This site poses a problem of mixed chemistry. On the target, a bacterial DUF4031 domain-containing protein, loops present aromatic rings beside charged and polar groups, and strands add a histidine and an aspartate. A binder has to cover the rings without leaving the polar groups short of partners.

Target sequence: MAVYVDPIREHPPFHDGNTLWCHMIADTEEELHAMAERIGMRREWYQGDHYDLRPAGRELALAYGAQEMSMRAMARPIG

Starting minibinder, 66 residues: QAWRRLRKFRRKMRKMYRENPEKAVELFRKVLKRAGVKGADSYEKAKKYLEFFLEFPAAFYFLFSQ

Computed backbone of the complex, before any changes:
């Protein structure tokens, strides 16, 4: 069983907030939530199929054994 | 509370974008304008922001944390 993160992407700078994000998913919800808790995320931040991670969270996930995955392999249809 | 509103709005916008992209983008543009976002003053810029919101909803938490 494994946890995955995709590459960091930058969204347009239109406010003072963080502009760098990636996704985290896993083979099972149980493993996903366990990794999320381990890296300091709250369950309420779960988006129903993934977590959105900032760069620091991505580095922690990788340090705890998460695997890198391409954006295409993780991509979901927008419309 | 804010996270719940964010998730609910994302689901609504994703469905609307699928069914009527122009309507979804225009609605999101108005939301961004009302929130004081200055870079969303065209259809194309608002479309890019909406696609970002649908992909990384947490990045737009500020819209819901009033």
């Amino acid at each position: 069983m494994a946890v995955y993160v995709d590459p960091i992407r930058e969204h347009p700078p239109f406010h003072d907030g963080n502009t760098l994000w990636c996704h985290m998913i896993a083979d099972t919800e149980e493993e996903l939530h366990a990794m999320a808790e381990r890296i300091g995320m709250r369950r309420e931040w779960y988006q129903g199929d993934h977590y959105d991670l900032r760069p620091a969270g991505r580095e922690l996930a990788l340090a705890y054994g998460a695997q890198e995955m391409s954006m295409r392999a993780m991509a979901r249809p927008i419309g | 509370q804010a996270w719940r509103r964010l998730r609910k709005f994302r689901r609504k916008m994703r469905k609307m974008y699928r069914e009527n992209p122009e309507k979804a983008v225009e609605l999101f543009r108005k939301v961004l304008k009302r929130a004081g976002v200055k870079g969303a003053d065209s259809y194309e810029k608002a479309k890019k922001y909406l696609e970002f919101f649908l992909e990384f909803p947490a990045a737009f938490y500020f819209l819901f944390s009033q």

All structures and effects on binding here are computed rather than measured.

At the start, binder helix 1 lies against target E44, W45 and Q47. Helices 3 and 4 and the loop between them meet a surface that includes target R9, F14, W21, H23 and D52. Edits are always to the binder, and each variant is made from the incumbent, the best design so far, and compared with it.

## Variant 1

In helix 4, binder A59 rests on target W21, and binder F62 on target F14 and H15. Is A59V+F62L positive, negative or null for affinity?

Prediction: Negative, most likely. No reliable pose emerges, so the added bulk at 59 and the lost ring at 62 both remain suspects. The starting design stays.

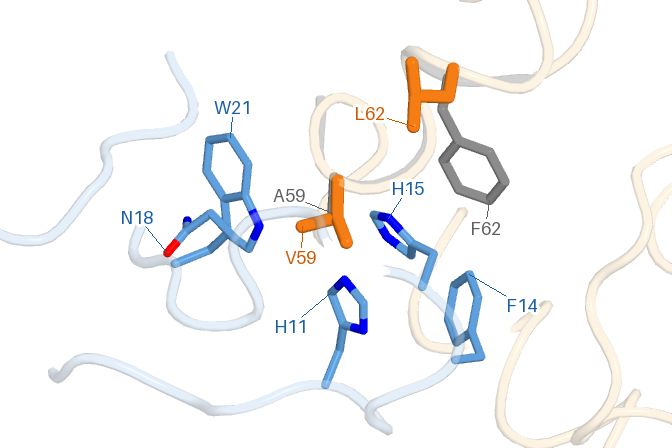
A59V+F62L overlaid on the incumbent's pose near target F14, H15 and W21, with old side chains gray, new ones orange and target residues blue. These views use one predicted model apiece and draw its polar contacts as dashes; the text goes by what most predictions agree on, which may be fewer bonds.

## Variant 2

Binder F52, in helix 3, contacts target E10, H11 and P12, while binder A59 meets target W21. Does F52S+A59I damage binding?

Prediction: It does; modelled binding suffers. The variant cannot be placed with confidence, so no contacts explain the loss.

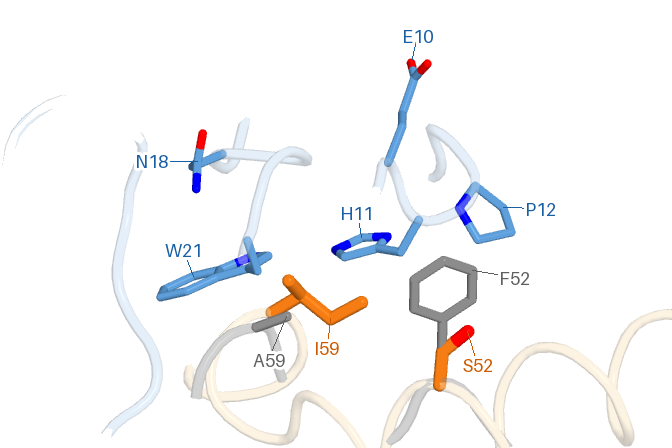
F52S+A59I overlaid on the incumbent's pose near target H11, P12 and W21.

## Variant 3

Binder E55, ending helix 3, forms a salt bridge with target R9 and a backbone hydrogen bond to target H23. Its loop neighbor F56 touches target R9, W21, C22, H23 and D52. Should you expect E55D+F56T to boost binding?

Prediction: Yes, a large boost is likely, and this becomes the incumbent. Binder D55 keeps both polar links, while T56 confines itself to target W21 and D52. Shorter side chains may let this turn sit more comfortably, though neither edit can be credited alone.

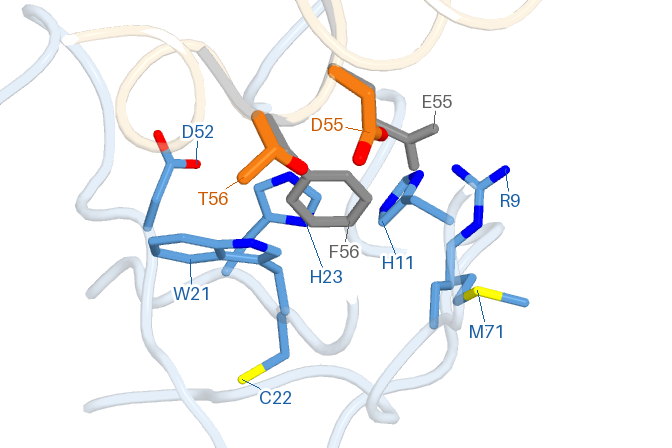
E55D+F56T beside target R9, W21, H23 and D52.

## Variant 4

Binder R10, in helix 1, grazes target H50 and I78, and binder F62 lies against target F14 and H15. What is the expected effect of R10Q+F62Y?

Prediction: It is expected to diminish binding sharply. Without a dependable pose, the lost charge and the added hydroxyl are both possible causes.

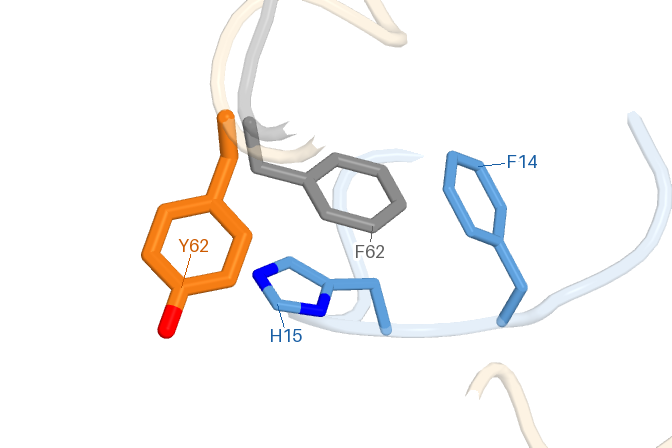
F62Y overlaid on the incumbent's pose near target F14 and H15.

## Variant 5

Binder R7, in helix 1, hydrogen-bonds to the backbone of target E44 and leans on target Q47. Binder T56 contacts target W21 and D52. Is R7H+T56W an upgrade over the incumbent?

Prediction: No, it is a large predicted downgrade, with no settled pose. Tryptophan may crowd the turn, and histidine may lack arginine's reach.

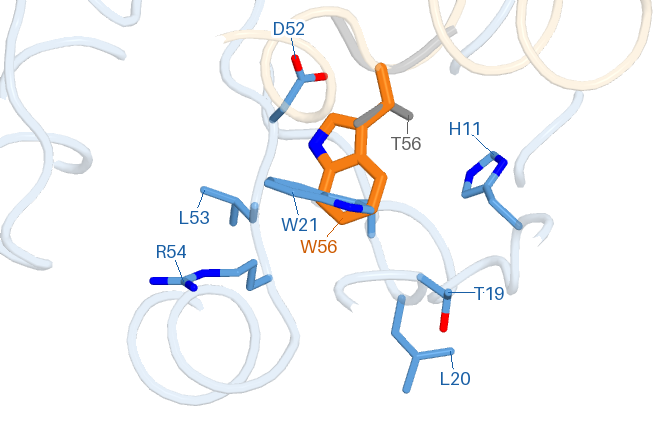
T56W overlaid on the incumbent's pose near target H11, W21 and D52.

## Variant 6

Binder A58 and A59, in helix 4, both touch target W21. The former also contacts target D52 and hydrogen-bonds to it through the backbone. Might A58S+A59I bind more poorly?

Prediction: Yes, much poorer binding is expected. Serine adds a hydrogen bond to target D52, and isoleucine reaches target H11, F14 and W21. But the pose shifts: binder Y49 loses its hydrogen bond to the backbone of target P13, and binder F52 leaves target W21. The local gains appear to cost the wider fit.

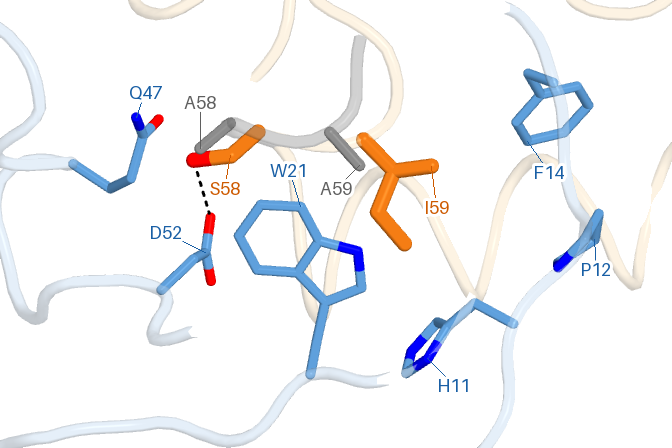
A58S+A59I beside target H11, F14, W21 and D52.

## Variant 7

Binder F52 now sits against target H11, F14 and W21. Binder D55 engages target R9 and H23, and binder T56 and A59 share target W21. How would you rate F52S+D55E+T56H+A59M for affinity?

Prediction: Strongly negative, most likely. The placement is uncertain, but three enlarged side chains around one turn could overfill it.

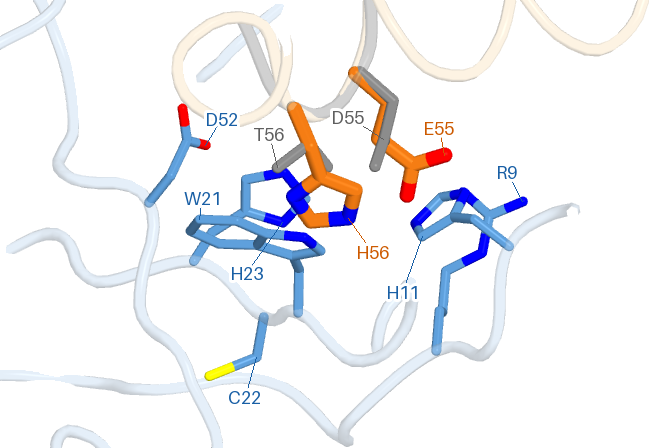
D55E+T56H overlaid on the incumbent's pose near target R9, W21 and H23.

## Variant 8

In helix 4, binder A59 touches target W21 and binder F60 touches target F14. Does A59I+F60Y harm binding?

Prediction: It does; computed binding suffers badly, and no trustworthy pose remains. Both edits add bulk beside target rings, which this incumbent may have no room for.

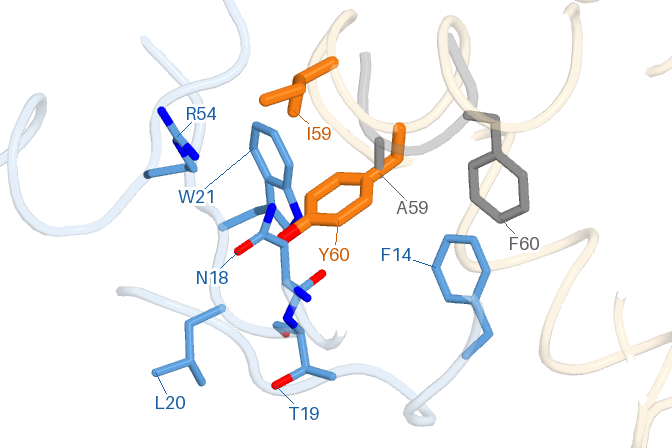
A59I+F60Y overlaid on the incumbent's pose near target F14 and W21.

## Variant 9

Binder T56 nestles against target W21 and D52, while binder F62 covers target F14 and H15. Should you expect T56Q+F62E to strengthen binding?

Prediction: No, expect a steep decline. The pose is unresolved, though a longer side chain in the turn and a charge beside target F14 are plausible costs.

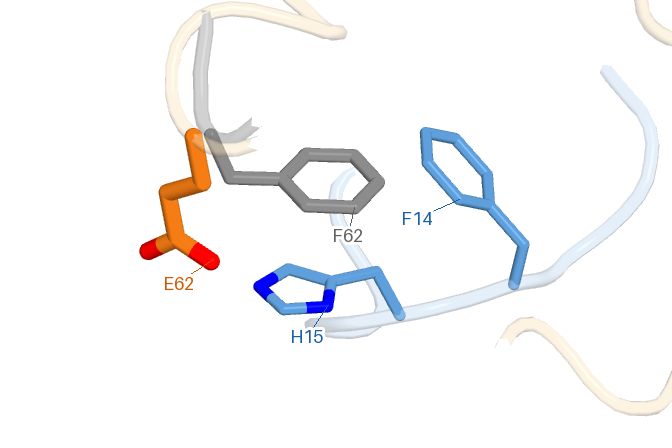
F62E overlaid on the incumbent's pose near target F14 and H15.

## Variant 10

The binder's N-terminal Q1 brushes target E44, and its helix 1 residue L6 brushes target Q47. Binder R7 engages both, and binder P57, opening helix 4, rests on target Q47. What should Q1S+L6I+R7L+P57N do to binding?

Prediction: It is expected to weaken binding greatly, leaving no clear pose. Leucine cannot make arginine's side-chain hydrogen bond, and losing proline may loosen the turn, but the causes cannot be separated.

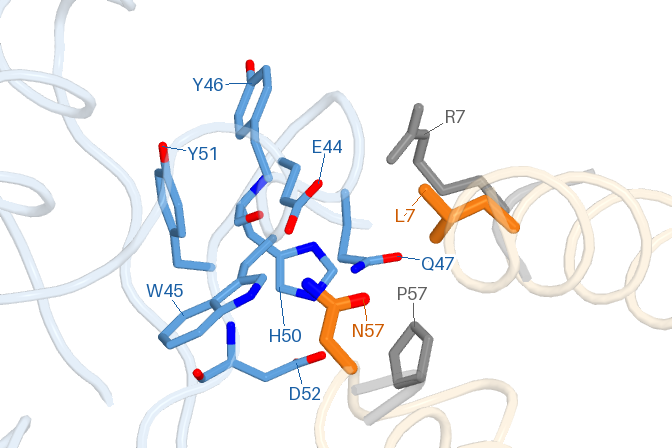
R7L+P57N overlaid on the incumbent's pose near target E44, W45 and Q47.

## Variant 11

Binder K48, in helix 3, lies against target P12. Binder A58 contacts target W21 and D52. Is K48A+A58S an upgrade?

Prediction: Yes, it is a predicted upgrade, and both edits carry forward. Alanine only skims target P12, while serine keeps the old contacts and adds a hydrogen bond to target D52. A hydroxyl suits that carboxylate, although trimming the lysine may also help. The result suggests that A59I was the difficulty in variant 6.

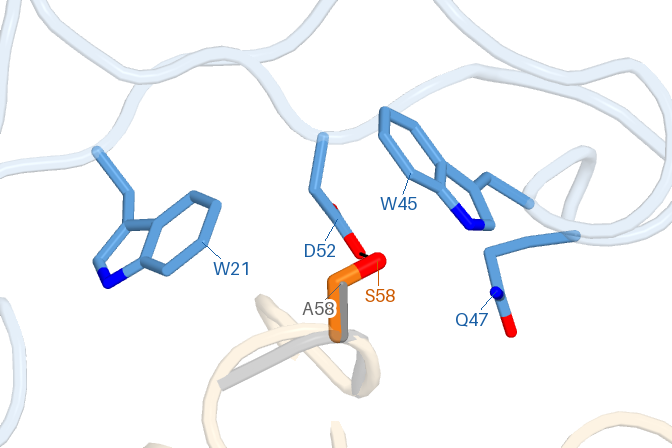
A58S beside target W21, Q47 and D52.

## Variant 12

Binder L6 has only glancing contact with target Q47, while binder T56 sits on target W21 and D52. Might L6F+T56S bind less well?

Prediction: Yes, far poorer binding is expected, with no reliable placement. Serine keeps threonine's hydroxyl but lacks its methyl, so the turn may be underfilled. The new ring at 6 could also interfere.

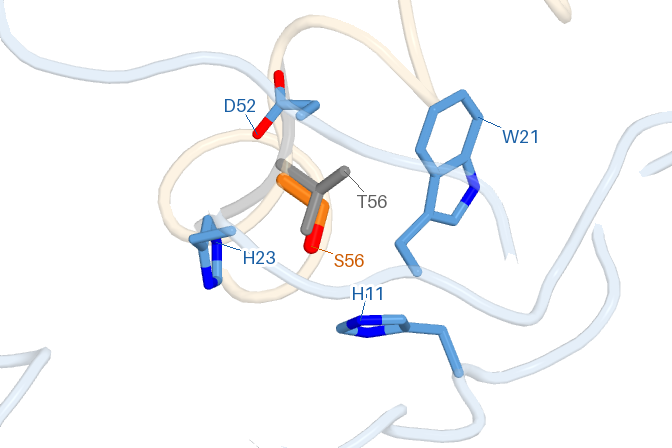
T56S overlaid on the incumbent's pose near target W21, H23 and D52.

## Variant 13

Binder R7 reaches target Q47 and the backbone of target E44, and binder F62 meets target F14 and H15. Is R7N+F62N positive, negative or null for affinity?

Prediction: Strongly negative, most likely. Binder N7 hydrogen-bonds to target Q47 instead of E44, and binder N62 keeps only target H15. Binder F52 also loses target F14. New contacts from binder Y17, R18 and L54 to the target's I78–G79 tail apparently do not compensate.

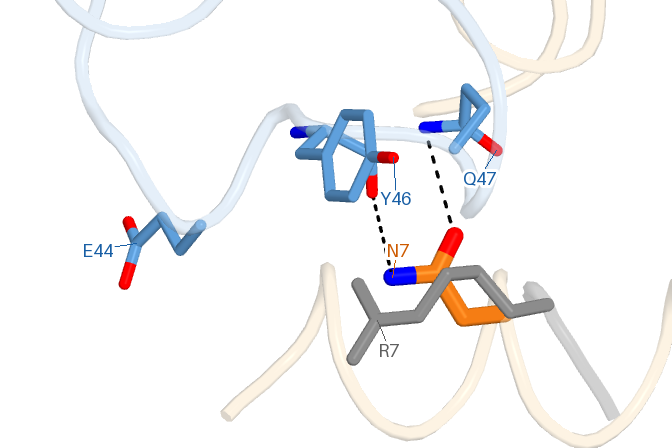
R7N beside target E44, Y46 and Q47.

## Variant 14

Along helix 1, binder R7 bonds to target E44, while binder R10 and R14 lightly touch target I78. Binder T56 contacts target W21 and D52. Does R7L+R10M+R14L+T56K damage binding?

Prediction: It does; predicted binding falls steeply and the pose becomes uncertain. Losing the arginines may unseat helix 1, or lysine may be too long for the turn.

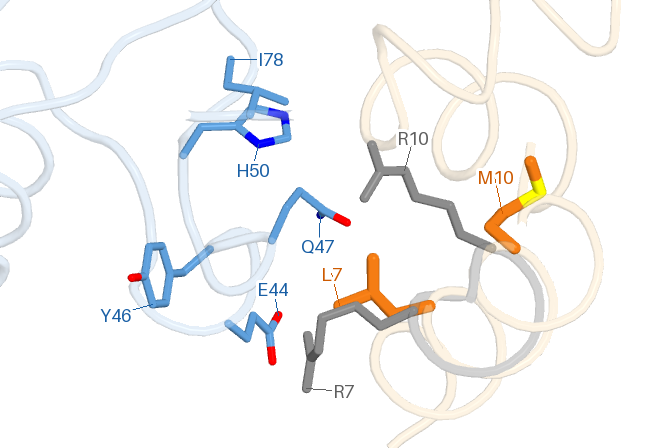
R7L+R10M overlaid on the incumbent's pose near target E44, Q47 and I78.

## Variant 15

Binder D55 pairs with target R9 and now hydrogen-bonds to target H23 through both backbone and side chain. Binder T56 touches target W21 and D52. Should you expect a boost from D55E+T56F, which restores the starting residues?

Prediction: No, expect a large decline. Glutamate keeps the salt bridge and backbone bond but loses the side-chain bond to target H23. Phenylalanine again spreads over target R9, W21, C22, H23 and D52. As variant 3 suggests, fit seems to matter more here than breadth of contact.

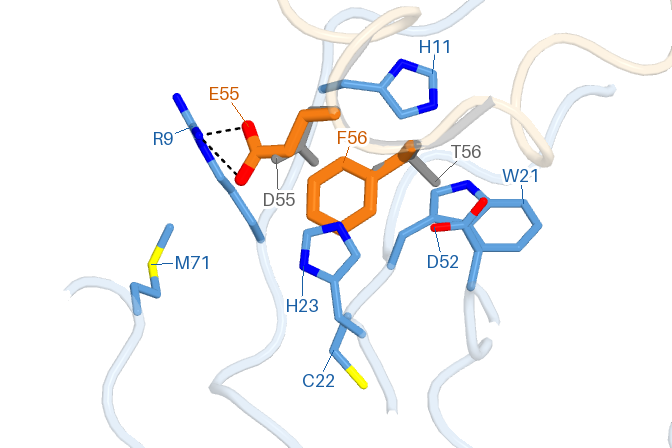
D55E+T56F beside target R9, W21, H23 and D52.

## Variant 16

Binder S42, in a loop, has no lasting target contact. Binder F52 touches target H11, F14 and W21, binder A59 target W21, and binder F62 target F14 and H15. What is the expected effect of S42T+F52S+A59I+F62Q?

Prediction: It is expected to enhance binding, and all four edits are kept. Binder S52 hydrogen-bonds to target H11, and binder I59 lies against target H11 and W21. Binder Q62 only grazes target F14 and H15, and binder T42 still has no steady partner. Elsewhere, binder T56 gains hydrogen bonds to target H11 and H23, and binder L63 meets target F14.

Removing the ring at 52 may make room for isoleucine. Yet that pair loses in variant 2, so any benefit seems to depend on the surrounding residues.

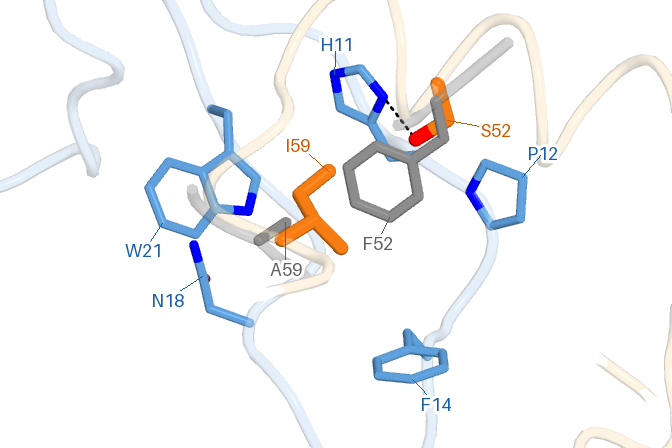
F52S+A59I beside target H11, F14 and W21.

## What the predictions favor

Variant 16 is the best design overall and is predicted to bind far better than the start, in a confidently modelled pose. It carries S42T+K48A+F52S+E55D+F56T+A58S+A59I+F62Q.

Final sequence: QAWRRLRKFRRKMRKMYRENPEKAVELFRKVLKRAGVKGADTYEKAKAYLESFLDTPSIFYQLFSQ

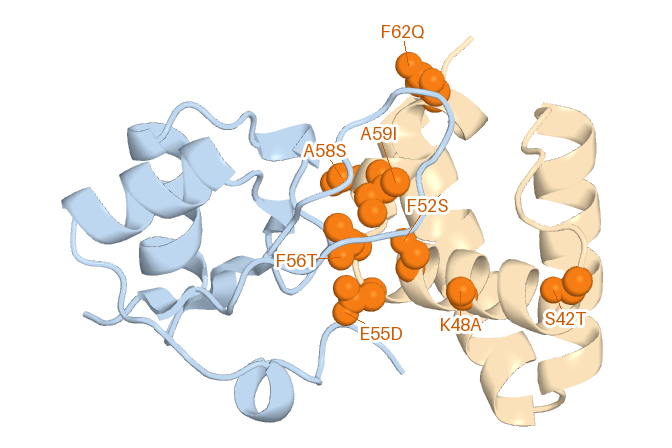
The final complex, with the target pale blue, the binder pale orange and side chains changed from the start as orange spheres.

The predictions favor a compact, polar turn on the binder: aspartate at 55 for target R9 and H23, threonine at 56 for target H11, W21, H23 and D52, and serine at 58 for target D52. With these in place, serine at 52 and isoleucine at 59 can share target H11.

Larger side chains surround this center. Binder V37, F60 and L63 cover target F14, binder Y49 holds target P12 and P13, and binder W3 rests on target E44 and W45, though no edit tests these. Binder R7 supplies a long hydrogen-bond donor for the backbone of target E44 and joins binder P57 against target Q47.

The predictions argue against replacing binder R7 or T56, lengthening binder D55, or enlarging position 59 while 52 remains bulky. The ring at 62 is lost without a net penalty only where binder L63 takes up contact with target F14. Because every variant combines edits, these preferences are best read as a set.